Q: The target is a bacterial DNA-binding protein: MVLTDKNNVIEALSALAEREKIPSATFFGIGFAGVATFGFYDFDDKVFIPKTYNNMELASLTGSIAWQNGKPSIHAHGTTTGADYVASGGHILDLEVGTGSIEITILRHEQKLERKIDPAIQANVLQVR

The starting design is a 63-residue minibinder: MSEEARTHLDRAARIFKRIAREQGMPPDSYDRFHRAYRRHNPQYSDDEMAEFLRMLRAIKAEP

Computed backbone of the complex, before any changes:
């Protein structure tokens, strides 16, 4: 999958999962991000703390596709670098292509997987049977 | 506050609200998010954080 100009990666992966009836998948990618928002989970207050970077190389993208409440659930982590080559990254809350492209390889699995909120940490956890 | 700070805080607020809607977070999550965000971002002044809280409460019904 190759995404260009202002396409949202999370939305595109979700749409693909619904259209192709993907039971579960692993994906990875590289490219150039116009907007990348990472989140750090604060276990005390049980919320993600976002930080946004603009116009960055996407040095890594890894994640999985599963399902939650009948809808695609995309879980992604990544790394960006800028003109100074300093890397930042982590959990991805939002990822948008800017100038250039993001190419994503998707490995489809046969078993449907789901995610559920773990009440102890109030965070979404992949359920493996 | 600067236009840069406003842009960053507005984006943070919009992303949080989208995630809260998608994950069904309870109504008091705005106060928890504001508290945690302030703790992780000590570069912002008290006035900037008060404005951020107004942004969080004002952005309601985005799909």
């Amino acid at each position: 999958m190759v995404l260009t100009d202002k396409n949202n990666v999370i939305e595109a992966l979700s749409a693909l999962a619904e259209r192709e009836k993907i039971p579960s998948a692993t994906f990875f990618g590289i490219g150039f991000a116009g907007v990348a928002t990472f989140g750090f989970y604060d276990f005390d207050d049980k919320v993600f703390i976002p930080k946004t970077y603009n116009n960055m190389e996407l040095a890594s993208l890894t994640g999985s596709i599963a399902w939650q409440n009948g809808k695609p659930s995309i879980h992604a982590h990544g790394t960006t670098t800028g003109a100074d080559y300093v890397a930042s990254g982590g959990h991805i809350l939002d990822l948008e292509v800017g100038t250039g492209s993001i190419e994503i390889t998707i490995l489809r699995h046969e078993q449907k997987l789901e995610r559920k909120i773990d009440p102890a940490i109030q965070a979404n956890v992949l359920q493996v049977r | 506050m600067s236009e840069e700070a406003r842009t960053h805080l507005d984006r943070a607020a919009r992303i949080f609200k989208r995630i809260a809607r998608e994950q069904g977070m309870p109504p008091d999550s705005y106060d928890r998010f504001h508290r945690a965000y302030r703790r992780h971002n000590p570069q912002y002044s008290d006035d900037e954080m008060a404005e951020f809280l107004r942004m969080l409460r004002a952005i309601k019904a985005e799909p």

Where do they meet?

A: Every structure and binding effect here is computed, not measured. The binder's first helix lies against target strand residues Thr37, Thr52 and Leu93. Its second covers the target's hydrophobic Phe40, Val47, Ile49 and Pro50, and acidic Asp42 and Asp45. The best design so far serves as the reference.

Q: Does the F33V candidate still hold onto the target as well as before?

A: No, it is predicted to hold on less well. Binder Phe33 rests against target Val47 and Pro50. With valine, perhaps too short to span them, no reliable pose emerges.

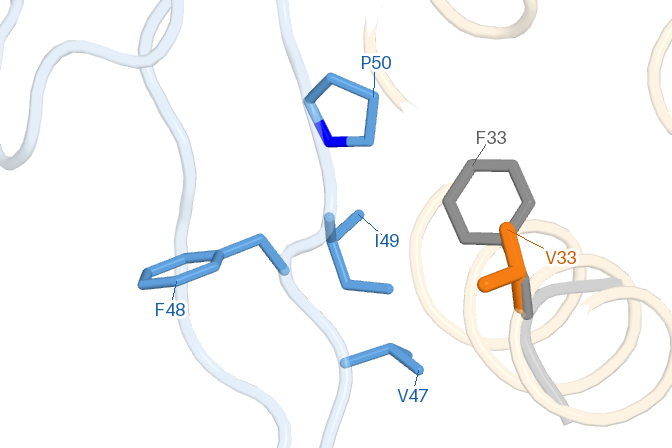
F33V, old side chain gray and new orange, beside target Val47 through Pro50 in blue. These views use one predicted model apiece and draw its polar contacts as dashes; some don't hold up in repeat predictions, and the text doesn't count them.

Q: Evaluate L53Q: better binder, worse binder, or equivalent?

A: A better binder by prediction, and the new reference. Neither side chain at this third-helix position consistently touches the target, so contacts don't explain the gain.

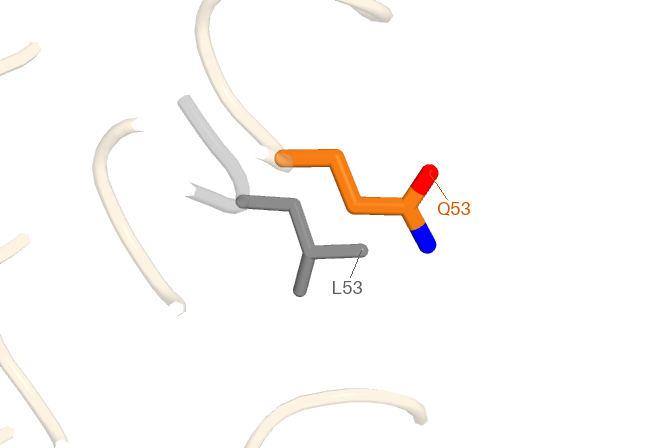
L53Q, with no target residue close enough to draw.

Q: If the binder carried S29Y+R35L, would binding get stronger?

A: No, it is expected to weaken sharply. In the binder's second helix, Tyr29 leans on target Val47, which serine only grazes, but Leu35 loses arginine's salt bridge to target Asp45. Binder Arg32 also stops packing against that aspartate. Losing this grip may be the cost, though neither substitution is isolated.

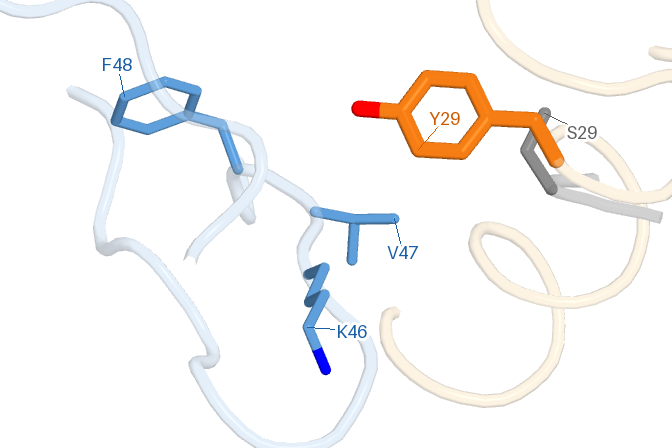
S29Y beside target Lys46, Val47 and Phe48.

Q: Does F33A leave binding unchanged?

A: No, predicted binding goes far down. The reference's phenylalanine covers target Val47, Ile49 and Pro50. Alanine's methyl presumably cannot, and the binder's placement becomes uncertain.

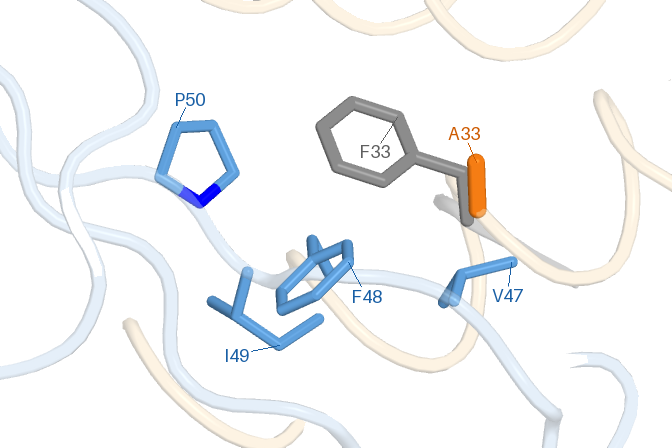
F33A beside target Val47 through Pro50.

Q: Should Q23Y+M25K be considered a gain-of-binding candidate?

A: No, the computed effect is neutral, so the reference stays. Both original residues hardly reach the target. Binder Tyr23, in the first helix, now meets target Phe48, Ile117, Ala123 and Asn124, while Lys25 in the following loop hydrogen-bonds to the target backbone at Lys46 and Gln122. Added contacts need not improve a design.

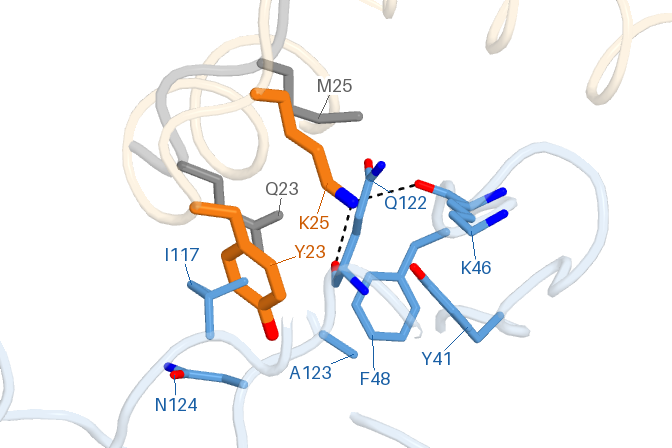
Q23Y+M25K amid target residues including Lys46, Phe48, Ile117 and Gln122.

Q: Does R32V+A36Y hold on as well as the reference?

A: No, its modelled hold is much weaker, without a dependable pose. Binder Arg32 hydrogen-bonds to target Asp45's backbone, and binder Ala36 sits against target Asp42 and Asp45. Valine's side chain cannot make that bond, and tyrosine may crowd the aspartates; either could be responsible.

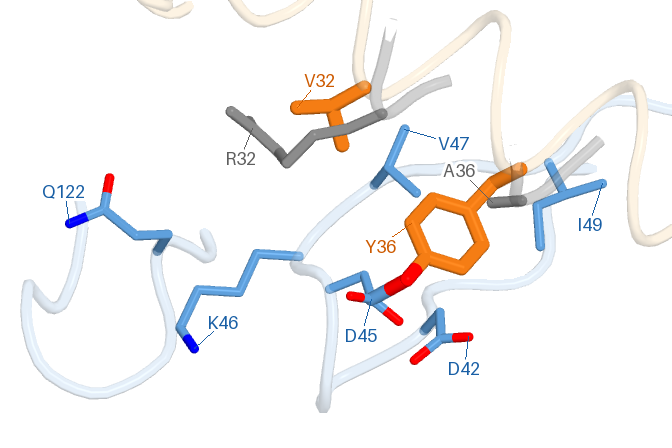
R32V+A36Y near target residues including Asp42, Asp45 and Ile49.

Q: Is M49W better, worse, or equivalent?

A: Much worse, by prediction. Neither residue at this third-helix position keeps contact with the target, yet binder Arg11 loses target Thr52, and binder Ile15 trades target Leu93 for Pro50. The bulky indole may disturb how the helices fit together.

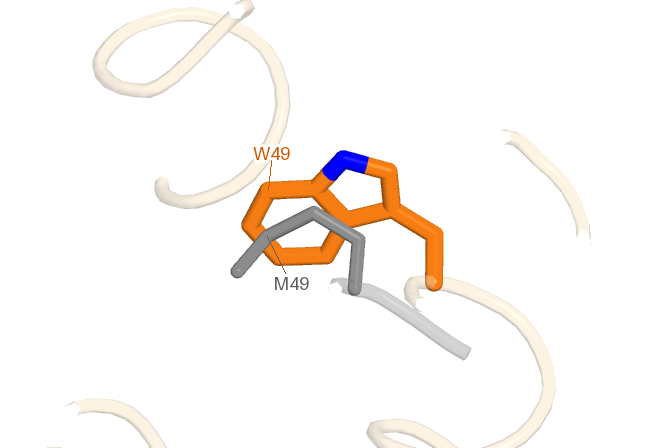
M49W, with no target residue within drawing distance.

Q: Would R11Q+R39L strengthen binding?

A: No, predicted binding weakens greatly. In the binder's first helix, Gln11 only brushes target Thr52, where arginine packs. In its second, Leu39 gives up salt bridges to target Asp42 and Asp45. Lost charge pairing is a plausible cause, but the two effects cannot be separated.

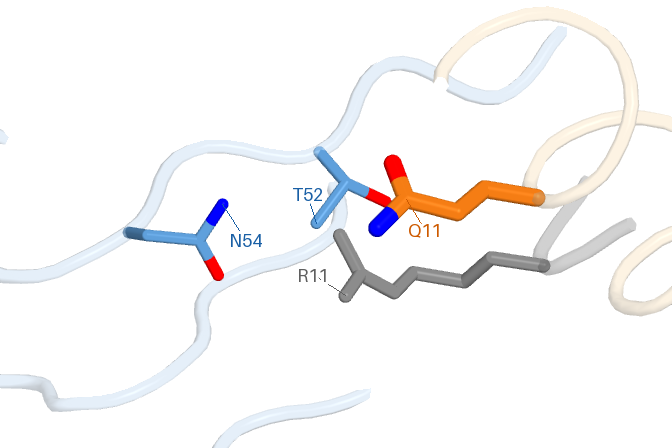
R11Q beside target Thr52 and Asn54.

Q: Is binding unchanged with F33L?

A: No, computed binding falls steeply, and no pose is trustworthy. Leucine is hydrophobic, but like valine and alanine it lacks a ring, suggesting that target Val47, Ile49 and Pro50 suit phenylalanine's broad, flat face.

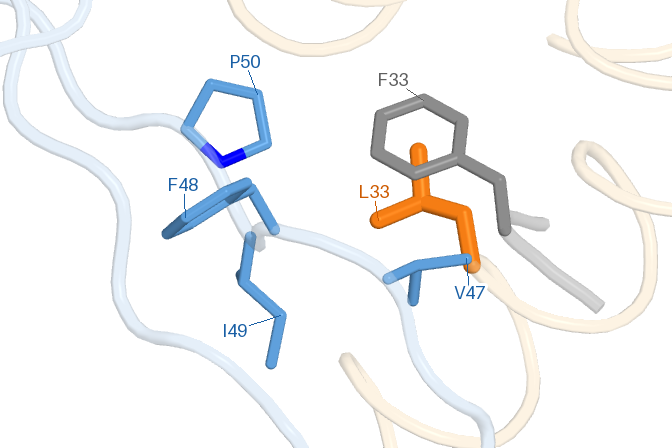
F33L beside target Val47 through Pro50.

Q: Does R32Y+H40D count as a gain?

A: No, it is a large predicted loss, with the placement unresolved. Binder His40, in the second helix, touches target Phe40 and Ile49 and hydrogen-bonds to Asp42. Aspartate could repel that acidic partner, though binder Arg32, with its backbone bond, is also replaced.

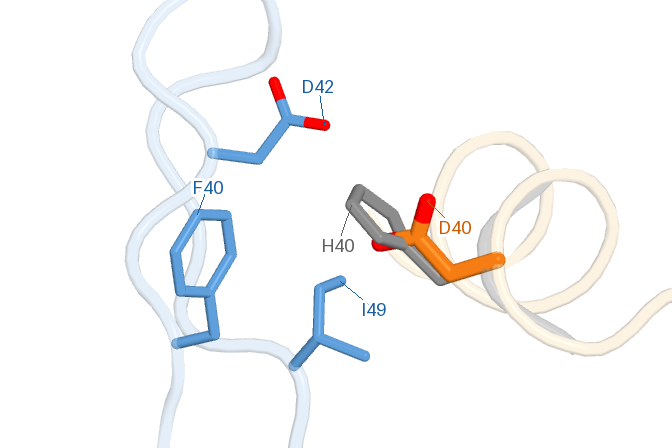
H40D laid onto the reference pose, beside target Phe40, Asp42 and Ile49.

Q: Does Q23H+H40M hold the target as well as the reference?

A: No, it is expected to hold far less well. Binder Met40 keeps the packing against target Phe40 and Ile49 but loses the hydrogen bond to Asp42. Binder His23 and Ala36 gain contact with target Ile117 and Ile49, respectively. The missing bond may outweigh these, although the substitutions come together.

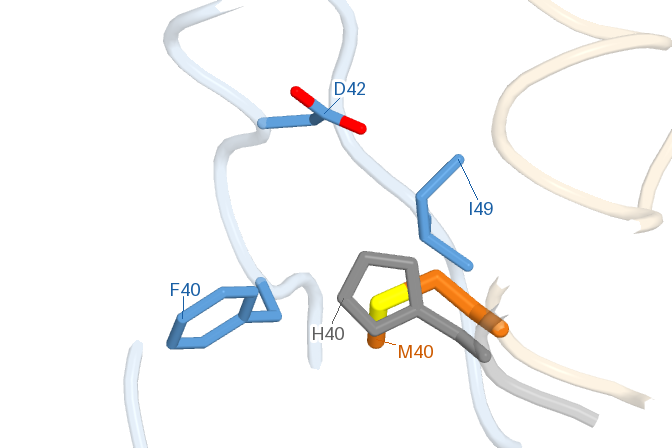
H40M beside target Phe40, Asp42 and Ile49.

Q: How does N41G rate: better, worse, or equivalent?

A: Far worse in the prediction, with no convincing pose. Binder Asn41, in the loop after the second helix, only skims target Ile49. That contact explains little; glycine might make the loop too flexible.

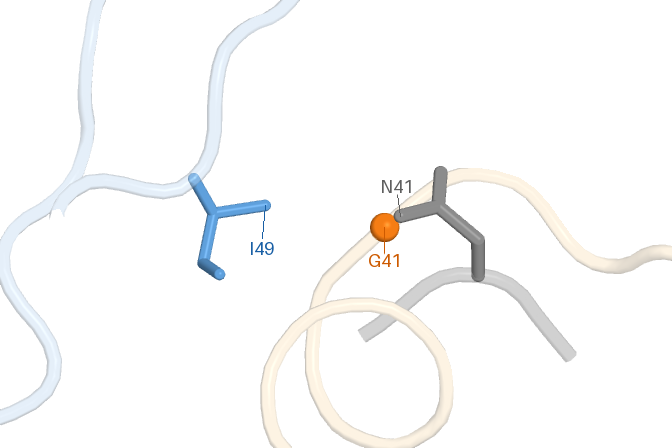
N41G beside target Ile49.

Q: If the binder carried A36W, would it bind more strongly?

A: No, modelled binding weakens, and the pose changes. Alanine tucks against target Asp42 and Asp45, whereas tryptophan lies on target Pro50, Leu93 and Asp94. The original arrangement probably lacks room for a large ring.

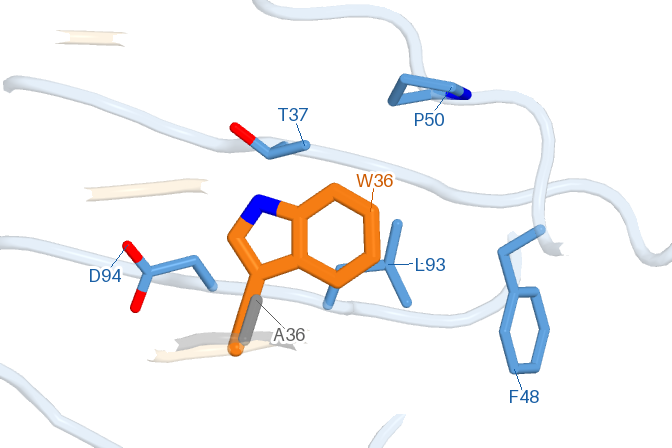
A36W with the old binder laid onto the new pose, near target Pro50, Leu93 and Asp94.

Q: Does F16L leave binding as it is?

A: No, predicted binding drops a long way. Binder Phe16, in the first helix, presses on target Val47, and leucine loses that contact. Binder Ile19 also leaves target Leu93, and a new salt bridge from binder Arg11 to target Asp94 apparently cannot compensate.

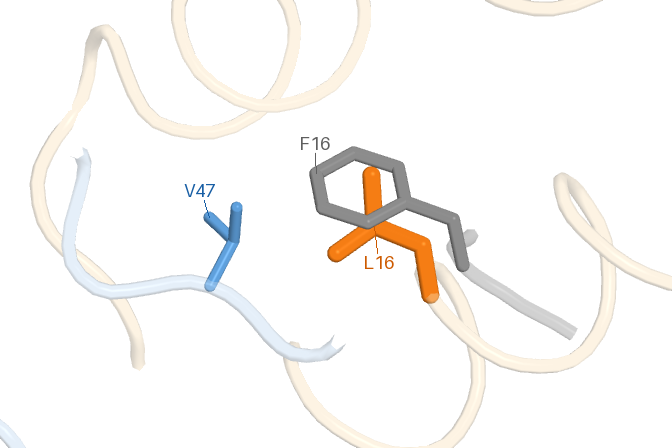
F16L beside target Val47.

Q: Should T7E+H8E be considered a gain-of-binding candidate?

A: Yes, it gains predicted binding and becomes the reference, retaining L53Q. Binder His8 grazes target Thr52, while binder Thr7 and both new first-helix glutamates make no lasting target contact. Contacts don't account for the gain; altered charge or helix stability might.

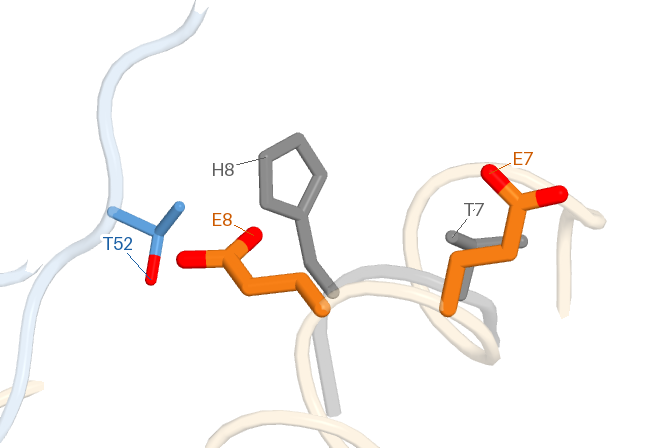
T7E+H8E near target Thr52.

Q: Does F16H still hold onto the target as well?

A: Yes, and even better by prediction, making it the reference. Histidine touches target Val47 more lightly than phenylalanine, and binder Ile15 shifts from target Leu93 to Pro50. Given leucine's result, a flat ring may matter more here than hydrophobicity, though that candidate lacks the two added glutamates.

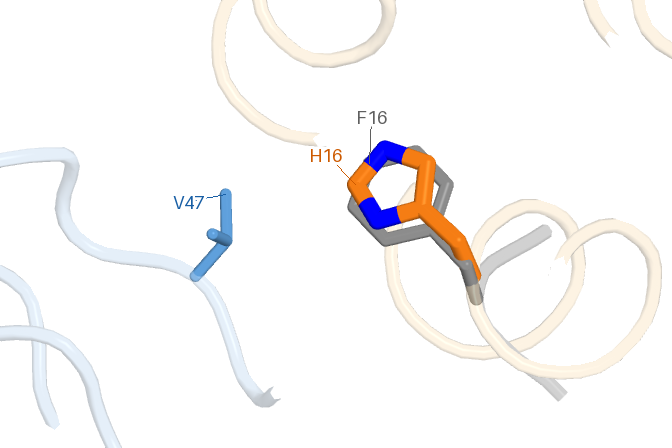
F16H beside target Val47.

Q: Evaluate R11T+Y37I: better, worse, or equivalent?

A: A worse binder, as computed. Binder Thr11 scarcely reaches target Thr52, arginine's packing partner. In the binder's second helix, Ile37 keeps target Ile49 but loses tyrosine's contact with Pro50, and binder Phe33 loses target Ile49. New contacts, including a salt bridge from binder Glu8 to target Lys51, seem not to repay the lost packing.

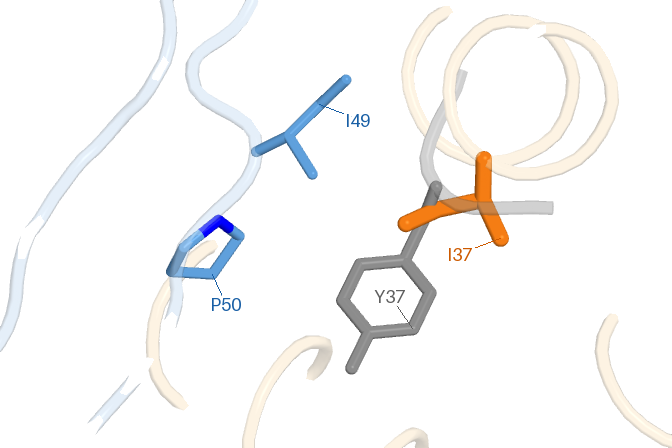
Y37I beside target Ile49 and Pro50.

Q: Which design is best overall?

A: The one carrying T7E+H8E+F16H+L53Q, predicted to bind far better than the start, with a confidently modelled interface: MSEEAREELDRAARIHKRIAREQGMPPDSYDRFHRAYRRHNPQYSDDEMAEFQRMLRAIKAEP

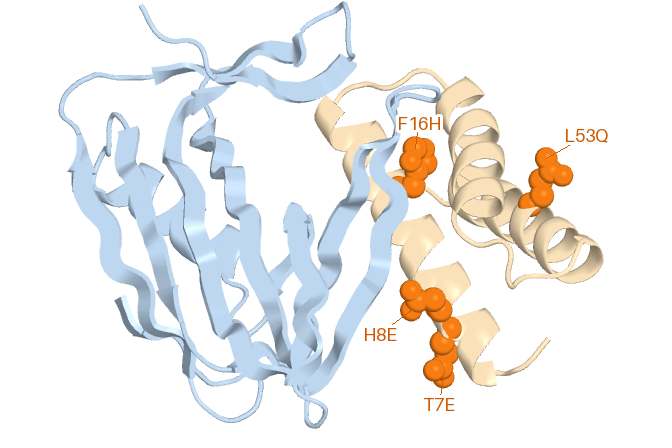
The final complex, target pale blue and binder pale orange, with side chains that differ from the start as orange spheres.

Q: What does this target want from a binder?

A: The predictions favor a second helix that matches both the hydrophobic strand and the neighbouring acids. That means aromatic binder Phe33, and probably Tyr37, over the patch formed by target Val47, Ile49 and Pro50, with a small Ala36 on the binder. Facing target Asp42 and Asp45, they favor binder Arg32, Arg35, Arg39 and His40 for charge pairing and hydrogen bonds, although that evidence comes from paired substitutions.

In the first helix, the favored binder keeps Arg11 against target Thr52, hydrophobic Ile15 and Ile19 on the target's strands, and Arg18 bonded to target Leu93's backbone. It also carries His16, Glu7 with Glu8, and third-helix Gln53, all with little or no target contact. The predictions argue against smaller aliphatic residues at binder position 33, leucine at 16, tryptophan at 36 or 49, glycine at 41, and trading the aspartates' polar partners for extra packing.